The target is a eukaryotic Tr-type G domain-containing protein.

Target sequence: MNVLDCPGHVNFSDESTAAMQVSDGVILMVDVVEGVMMHTENLVKAALLAKLPLLLVVNKVDRLIIELKLPPQDAYFKLLHTIEEVNRLVEVHTPLGDKFKRLSPELGNVLFASAQHGWCFSLESFSLLYAQRQHGINPAELAKRLWGDVYYSPGTRTFKSKVPYEGAHRSFVQFILEPIYKIYAQVRRGQSS

Starting minibinder: MSDEAFILFFYLILLIALFKQSKGGNPKFRKRLKEEIKKVMKILEEDDDEDAKDAIKFLKKLL

Backbone model:
């Protein structure tokens, strides 16, 4: 991720309207609670006219947990809806004759962040860490299994596009959101505290 | 490794990634991360399978 040694370079404290041109592209910052704004559309237009690739940072993910108090599954849909809104703008403003370049977490061009808590990651960066242990694992293929209508089947340790049982959660919810929720939860341990 | 240990390994990978990325960030958040990593690591250490032991070595190096 050549453009993206930048989590330490991006000033997330000023992210309310930020887009940055870095190296060979544009980093578009979108507050997940506020969603797409008028300035967001203008920045997308400018980036596409300049023929610069976009990188989306879905910021303030912690607000879904702390402020909106969404269950993890609802947080997934809020993230998805935000990304879809941006993609609608990108598609509409892609010049005729140019290829629509979709933004999606499993493609490595969407990051999740919390400026307040100083973290930023992609599914690709997560998958790369896992692949360091397991030689021969393709990080891009693992990342594809961590977004969308993909479900984990514990009995077979496989990722499936069909719901394996009633109440099964998406892989993104199970492996990404639930650990984050545990960190943010103010929860007494159920037995003694 | 067991199915439970396999799921915990994925959890630990994410938590460690967040811990390294949040360096210089909110200290209360980083403290909660460190505490959760220690808790889950102890659970994983109870698995005596060779694959689980290898995973623990990797996770400790990653920290």
């Amino acid at each position: 991720m050549n453009v993206l040694d930048c989590p330490g370079h991006v000033n997330f404290s000023d992210e309310s309207t930020a887009a940055m041109q870095v190296s060979d592209g544009v980093i578009l910052m979108v507050d997940v609670v506020e969603g797409v704004m008028m300035h967001t559309e203008n920045l997308v237009k400018a980036a596409l006219l300049a023929k610069l690739p976009l990188l989306l940072v879905v910021n303030k993910v912690d607000r879904l947990i702390i402020e909106l108090k969404l269950p993890p599954q609802d947080a997934y849909f809020k993230l998805l809806h935000t990304i879809e809104e941006v993609n609608r703008l990108v598609e509409v403003h892609t010049p005729l004759g140019d290829k629509f370049k979709r933004l999606s977490p499993e493609l490595g061009n969407v990051l999740f962040a919390s400026a307040q808590h100083g973290w930023c990651f992609s599914l690709e960066s997560f998958s790369l860490l896992y692949a360091q242990r397991q030689h021969g694992i393709n990080p891009a293929e693992l990342a594809k299994r961590l977004w969308g209508d993909v479900y984990y089947s514990p009995g077979t340790r496989t990722f499936k596009s069909k719901v394996p049982y009633e109440g099964a959660h998406r892989s993104f919810v199970q492996f990404i959101l639930e650990p984050i929720y545990k960190i943010y939860a103010q929860v007494r341990r159920g037995q003694s505290s | 490794m067991s199915d439970e240990a396999f799921i915990l390994f994925f959890y630990l990978i994410l938590l460690i990634a967040l811990f390294k990325q949040s360096k210089g960030g909110n200290p209360k958040f980083r403290k909660r991360l460190k505490e959760e990593i220690k808790k889950v690591m102890k659970i994983l250490e109870e698995d005596d399978d060779e694959d689980a032991k290898d995973a623990i070595k990797f996770l400790k190096k990653l920290l």

Every structure and outcome described here comes from computation, and none from a measurement of binding.

What does M1Q+Y11L do to the starting design? The binder's M1 makes a backbone hydrogen bond to target R157, and Y11, in helix 1, rests on target P179.

Result: The pair comes out far behind in the prediction. The binder can no longer be placed reliably on the target, so there are no new contacts to interpret, and neither mutation can be blamed alone. The starting design remains the current lead.

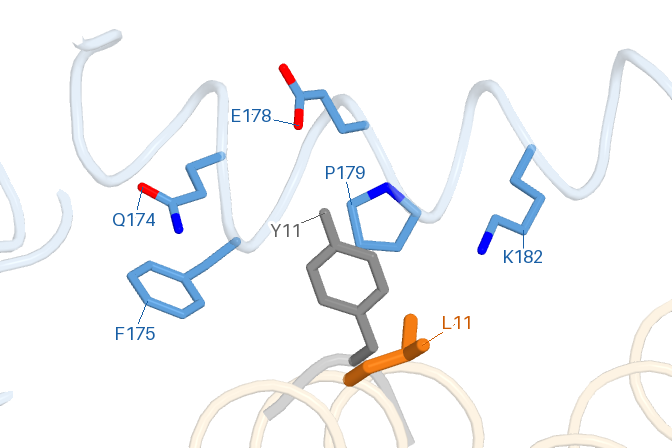
Y11L, with the old side chain in gray, the new one in orange, and target residues including E178, P179 and K182 in blue. These views use one predicted model apiece and draw its polar contacts as dashes; the text follows the consensus of the predictions, so the two can differ.

What about K28R, at a helix 2 lysine that makes no lasting contact with the target?

Result: The mutation is predicted to be neutral and is not kept. Arginine finds no stable partner either, and it preserves the positive charge, which probably explains why so little changes.

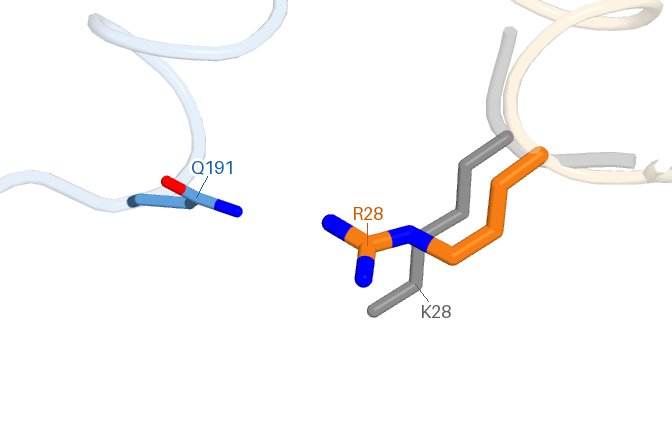
K28R on the binder, shown with target Q191.

How does helix 1 respond to L15Q+L18F? Binder L15 lies against target I183, and binder L18 against target W119 and F121.

Result: The modelled interface deteriorates sharply, and no dependable binding arrangement emerges. A polar glutamine may suit the hydrophobic surface poorly, or phenylalanine may crowd its aromatic neighbours, but this step cannot separate the two.

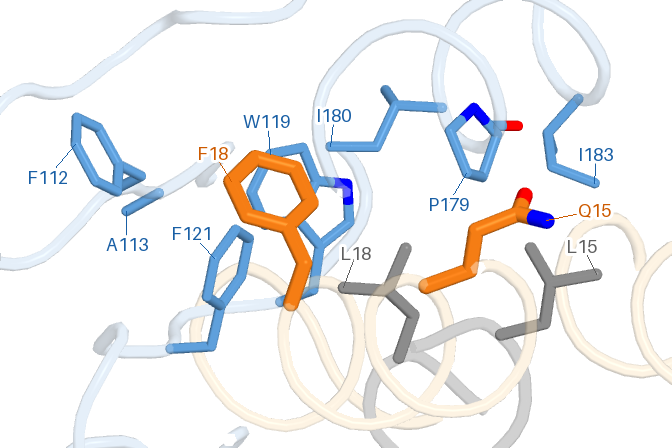
L15Q+L18F laid onto the earlier design's pose, with target residues including W119, F121 and I183.

What happens with F10M? This helix 1 phenylalanine sits among the target's aromatic F126, Y130 and F175.

Result: F10M is predicted to be strongly beneficial and becomes the current lead. Methionine keeps the same partners, while contacts shift farther along the binder. Q21 leaves target W119 and S22 settles against it, and the backbones of binder Q21 and N26 hydrogen-bond to those of target C120 and H117, respectively. A flexible side chain may fit the aromatic cluster better than a rigid ring, letting the helix seat differently.

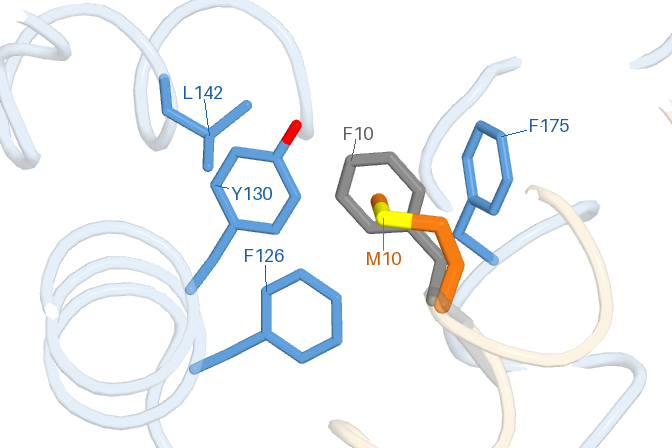
F10M amid target F126, Y130, L142 and F175.

With M10 in place, what is the effect of F29Y? In helix 2, F29 meets target H117, W119, I183 and Y184.

Result: The variant falls far behind in the prediction. Tyrosine keeps the other partners but loses target Y184, and the backbone bond from binder Q21 to target C120 disappears. The added hydroxyl is probably hard to accommodate in this largely hydrophobic site.

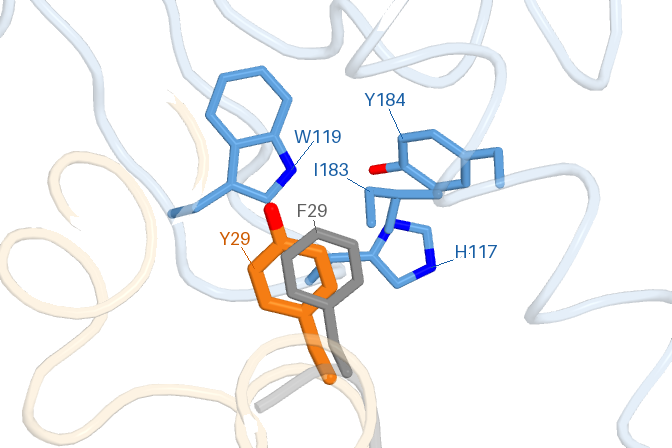
F29Y with target H117, W119, I183 and Y184.

How does K28R fare now that the binder carries M10? K28 still has no consistent target partner.

Result: The prediction is again essentially unchanged, and lysine stays. Arginine only grazes target Q191, apparently too lightly to matter.

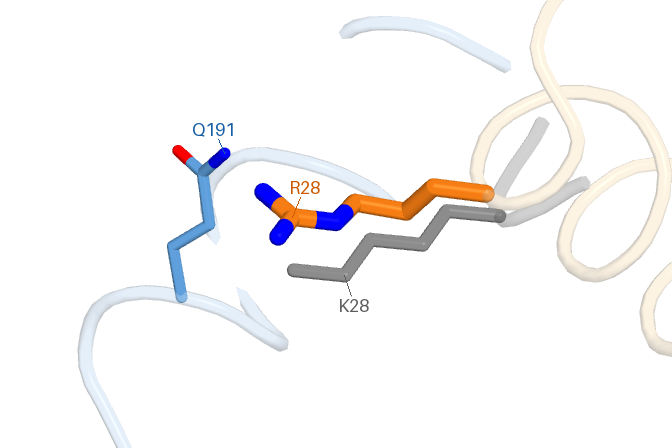
The binder's K28R mutation and target Q191.

What comes of D3F+L62Y? D3, early in helix 1, forms a salt bridge with target R157, while L62 in helix 3 touches target L129.

Result: Together they are predicted to be strongly deleterious. F3 trades the salt bridge for contact with target Y152 and P154. Y62 keeps target L129 and adds packing and a hydrogen bond with Q132. Meanwhile, binder S2 and F6 let go of target R157, and binder E36 of target I183, although F6 gains target F175. Losing the grip on R157 may outweigh these additions, but neither mutation is tested alone.

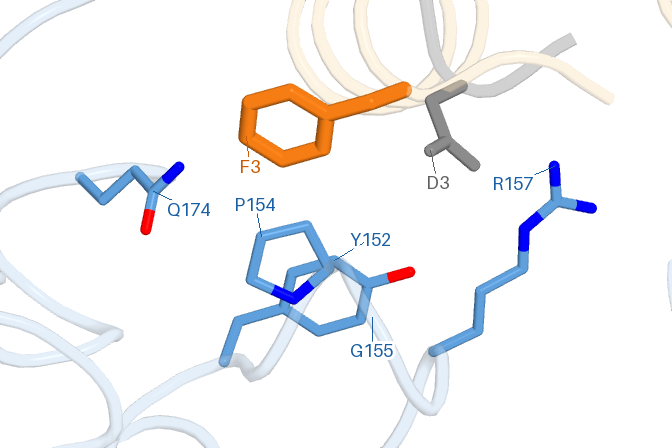
D3F with target residues including Y152, P154 and R157.

Where does L14Q+K39I take the design? L14 in helix 1 nestles against target F121, F126, I176 and P179, whereas K39 in helix 2 just brushes target Q186.

Result: The modelled interface improves, and both mutations enter the current lead. Q14 gives up target F121, keeps the other partners and hydrogen-bonds to the backbone of I176. I39 has no persistent target contact. Binder L15 gains target P179, while binder F29 loses target H117. The new hydrogen bond is a plausible cause, since a polar group can suit hydrophobic surroundings when it finds a partner, but K39I may also contribute.

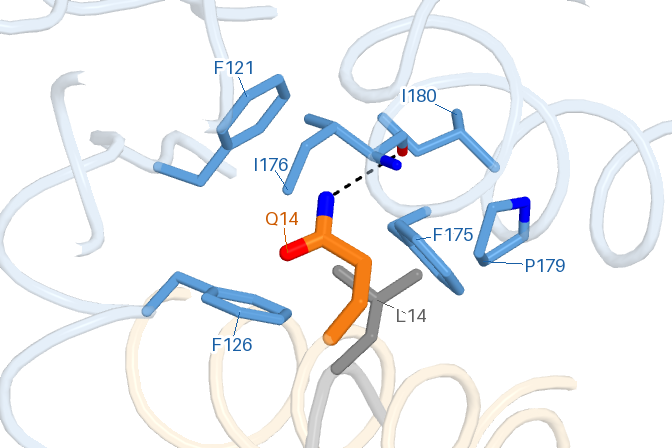
L14Q among target residues including F121, F126, I176 and P179.

What does Y11V do on its own? The binder's tyrosine leans on target P179.

Result: Valine comes out behind in the prediction. It still touches P179, so the contacts alone do not explain the drop. A broad aromatic face may cover proline better, and valine's branching near the backbone is generally less favorable in a helix.

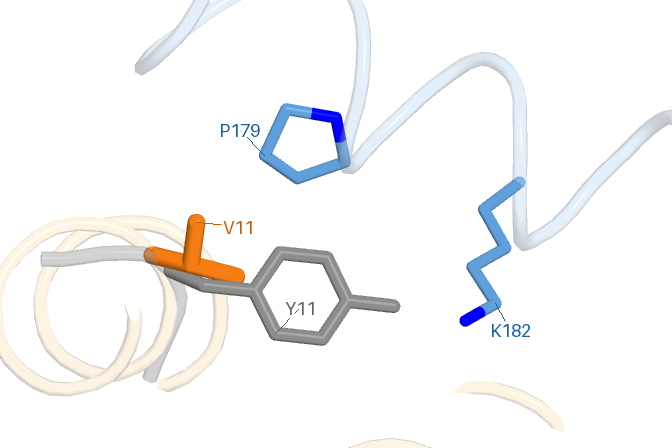
Y11V beside target P179 and K182.

And Y11R+Q14I? Both binder residues contact target P179, and Q14 also meets target F126 and I176, hydrogen-bonding to the latter's backbone.

Result: This step is predicted to be deleterious. R11 retains target P179 and adds a salt bridge to E178 and a hydrogen bond to the Q174 backbone. I14 picks up target F121 but loses the bond to I176. Elsewhere, binder D54 gains a salt bridge to target R133, while binder I13 and Q21 lose packing against target L129 and C120, respectively. The new polar contacts seem insufficient to offset the losses.

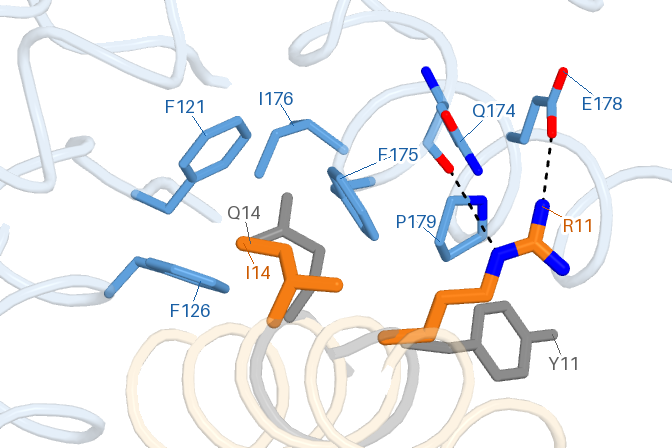
Y11R+Q14I with target residues including F121, Q174, I176, E178 and P179.

What does Q14I do alone, replacing the glutamine that bonds to the backbone of target I176?

Result: The modelled interface deteriorates. Isoleucine again reaches target F121, but its side chain cannot make the hydrogen bond. Binder I13 and L15 lose target L129 and P179, respectively, while binder Q21 gains target C6. This supports a role for glutamine's polar contact, and means the previous setback cannot simply be pinned on Y11R.

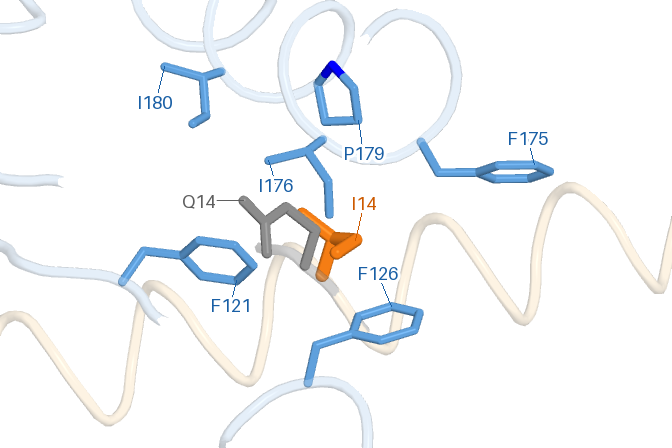
Q14I with target residues including F121, F126, I176 and P179.

How does N26I play out? N26, in the loop after helix 1, lies against target H117, and their backbones share a hydrogen bond.

Result: N26I trails the current lead in the prediction. Isoleucine preserves both interactions and adds target Q116, so the contacts offer no clear explanation. Its branched side chain may restrict the shape of the loop.

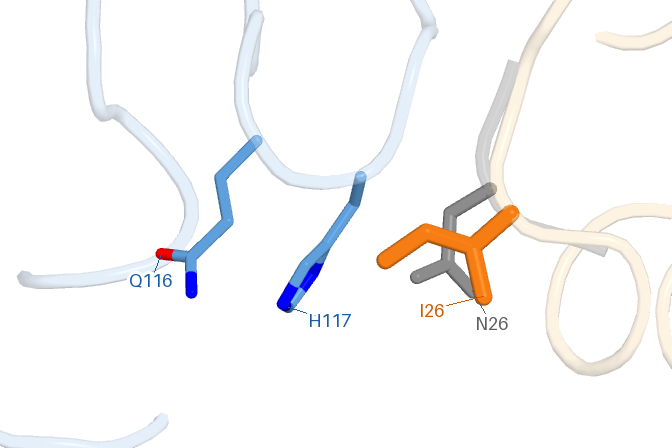
N26I next to target Q116 and H117.

What follows from A17L? This small helix 1 residue makes only glancing contact with target L129.

Result: A17L comes out ahead in the prediction and is carried forward. Leucine reaches target F121, S125, F126 and L129, probably filling hydrophobic space that alanine leaves open. Binder D54 also gains a salt bridge to target R133, while binder Q21 loses its packing against target C120.

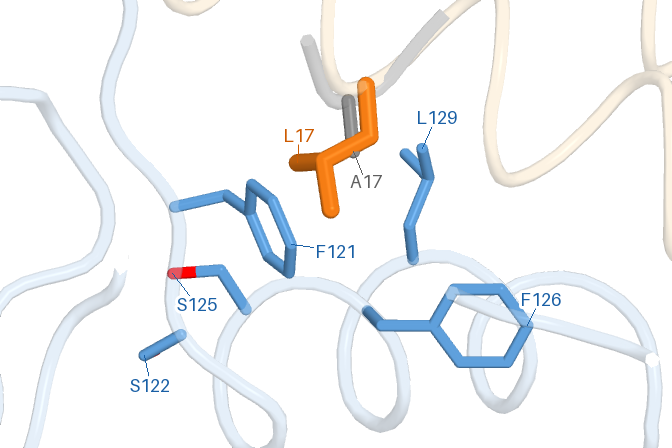
A17L with target residues including F121, S125, F126 and L129.

What does S22A change? S22, near the end of helix 1, sits against target W119.

Result: The mutation is predicted to be deleterious. Alanine loses W119 and merely skims target H117 and G118, and the backbone bonds from binder Q21 and N26 to target C120 and H117 both vanish. Serine may help hold this stretch in position for backbone pairing.

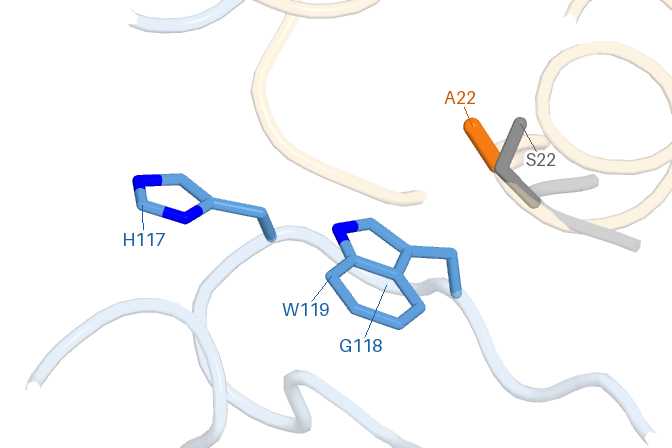
S22A alongside target H117, G118 and W119.

How about I13T, at a helix 1 position that contacts target F126?

Result: Threonine finishes behind in the prediction, despite touching target L129 and Y130 as well as F126. Binder S2 loses its hydrogen bond to target R157, binder D3 exchanges its salt bridge for other nearby contacts, and binder L15 loses target P179. A smaller, more polar side chain may suit this patch less well and shift the helix.

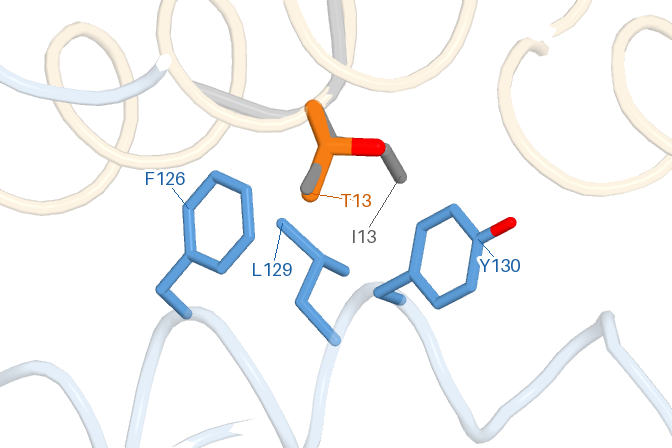
I13T with target F126, L129 and Y130.

What is the effect of D54E? In helix 3, D54 forms a salt bridge with target R133.

Result: The modelled interface holds about level, and aspartate is retained. Glutamate hardly touches R133, suggesting that this salt bridge contributes little, perhaps because binder D51 also pairs with that arginine.

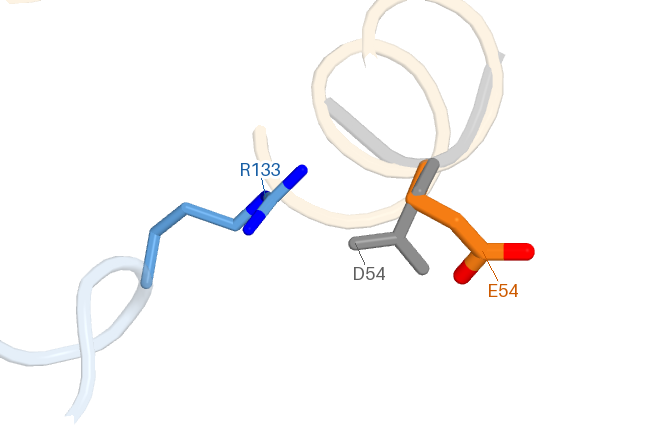
D54E and target R133.

What does N26Q do to the loop, where asparagine touches target H117 and pairs with its backbone?

Result: It is predicted to be neutral, and the current lead stands. Glutamine maintains both interactions. Since isoleucine also keeps them yet fares worse, this position may prefer a polar side chain without branching close to the backbone.

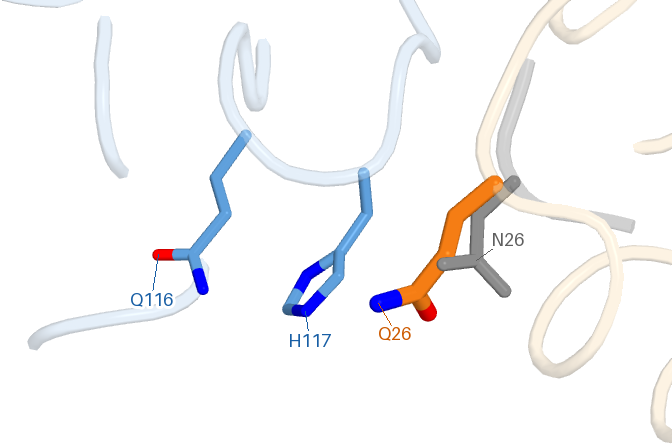
N26Q beside target Q116 and H117.

The best design overall carries F10M+L14Q+A17L+K39I. It comes out far ahead of the start in the prediction, with a confidently modelled interface.

Final sequence: MSDEAFILFMYLIQLILLFKQSKGGNPKFRKRLKEEIKIVMKILEEDDDEDAKDAIKFLKKLL

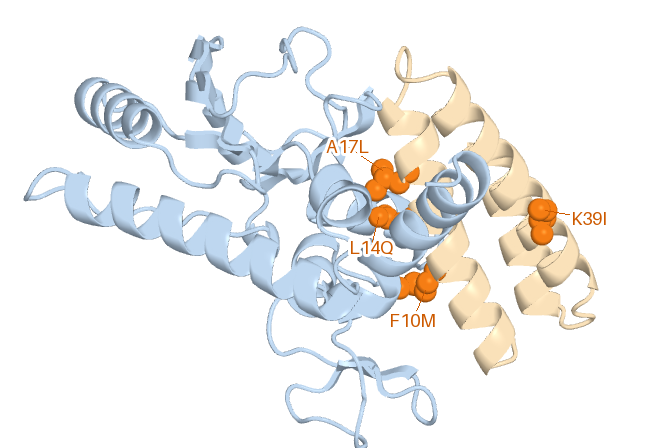
The final complex, with the target in pale blue, the binder in pale orange, and side chains that differ from the start as orange spheres.

So what does this target want from a binder? The predictions favor a helix 1 that fits closely along the target's hydrophobic surface around W119, F121, F126, F175 and P179. On the binder, that means flexible methionine at 10, space-filling leucine at 17, tyrosine over valine at 11 and isoleucine over threonine at 13. At 14, glutamine that can bond to the target's I176 backbone is preferred to isoleucine. Binder L15 and L18 add hydrophobic packing, though they are only tested together, and I39 has no demonstrated role.

Beyond that patch, the predictions favor serine at binder position 22, asparagine or glutamine at 26 and phenylalanine at 29, along with backbone pairing to target C120 and H117. Acidic binder residues face target R157 and R133, although the salt bridge from D54 appears dispensable.

The changes to avoid in these models include adding a hydroxyl at 29, removing one at 22 and placing isoleucine at 26, as well as the pairs M1Q+Y11L, L15Q+L18F and D3F+L62Y. Extra contacts alone are a poor guide: several mutations reach new target residues and still come out behind in the prediction.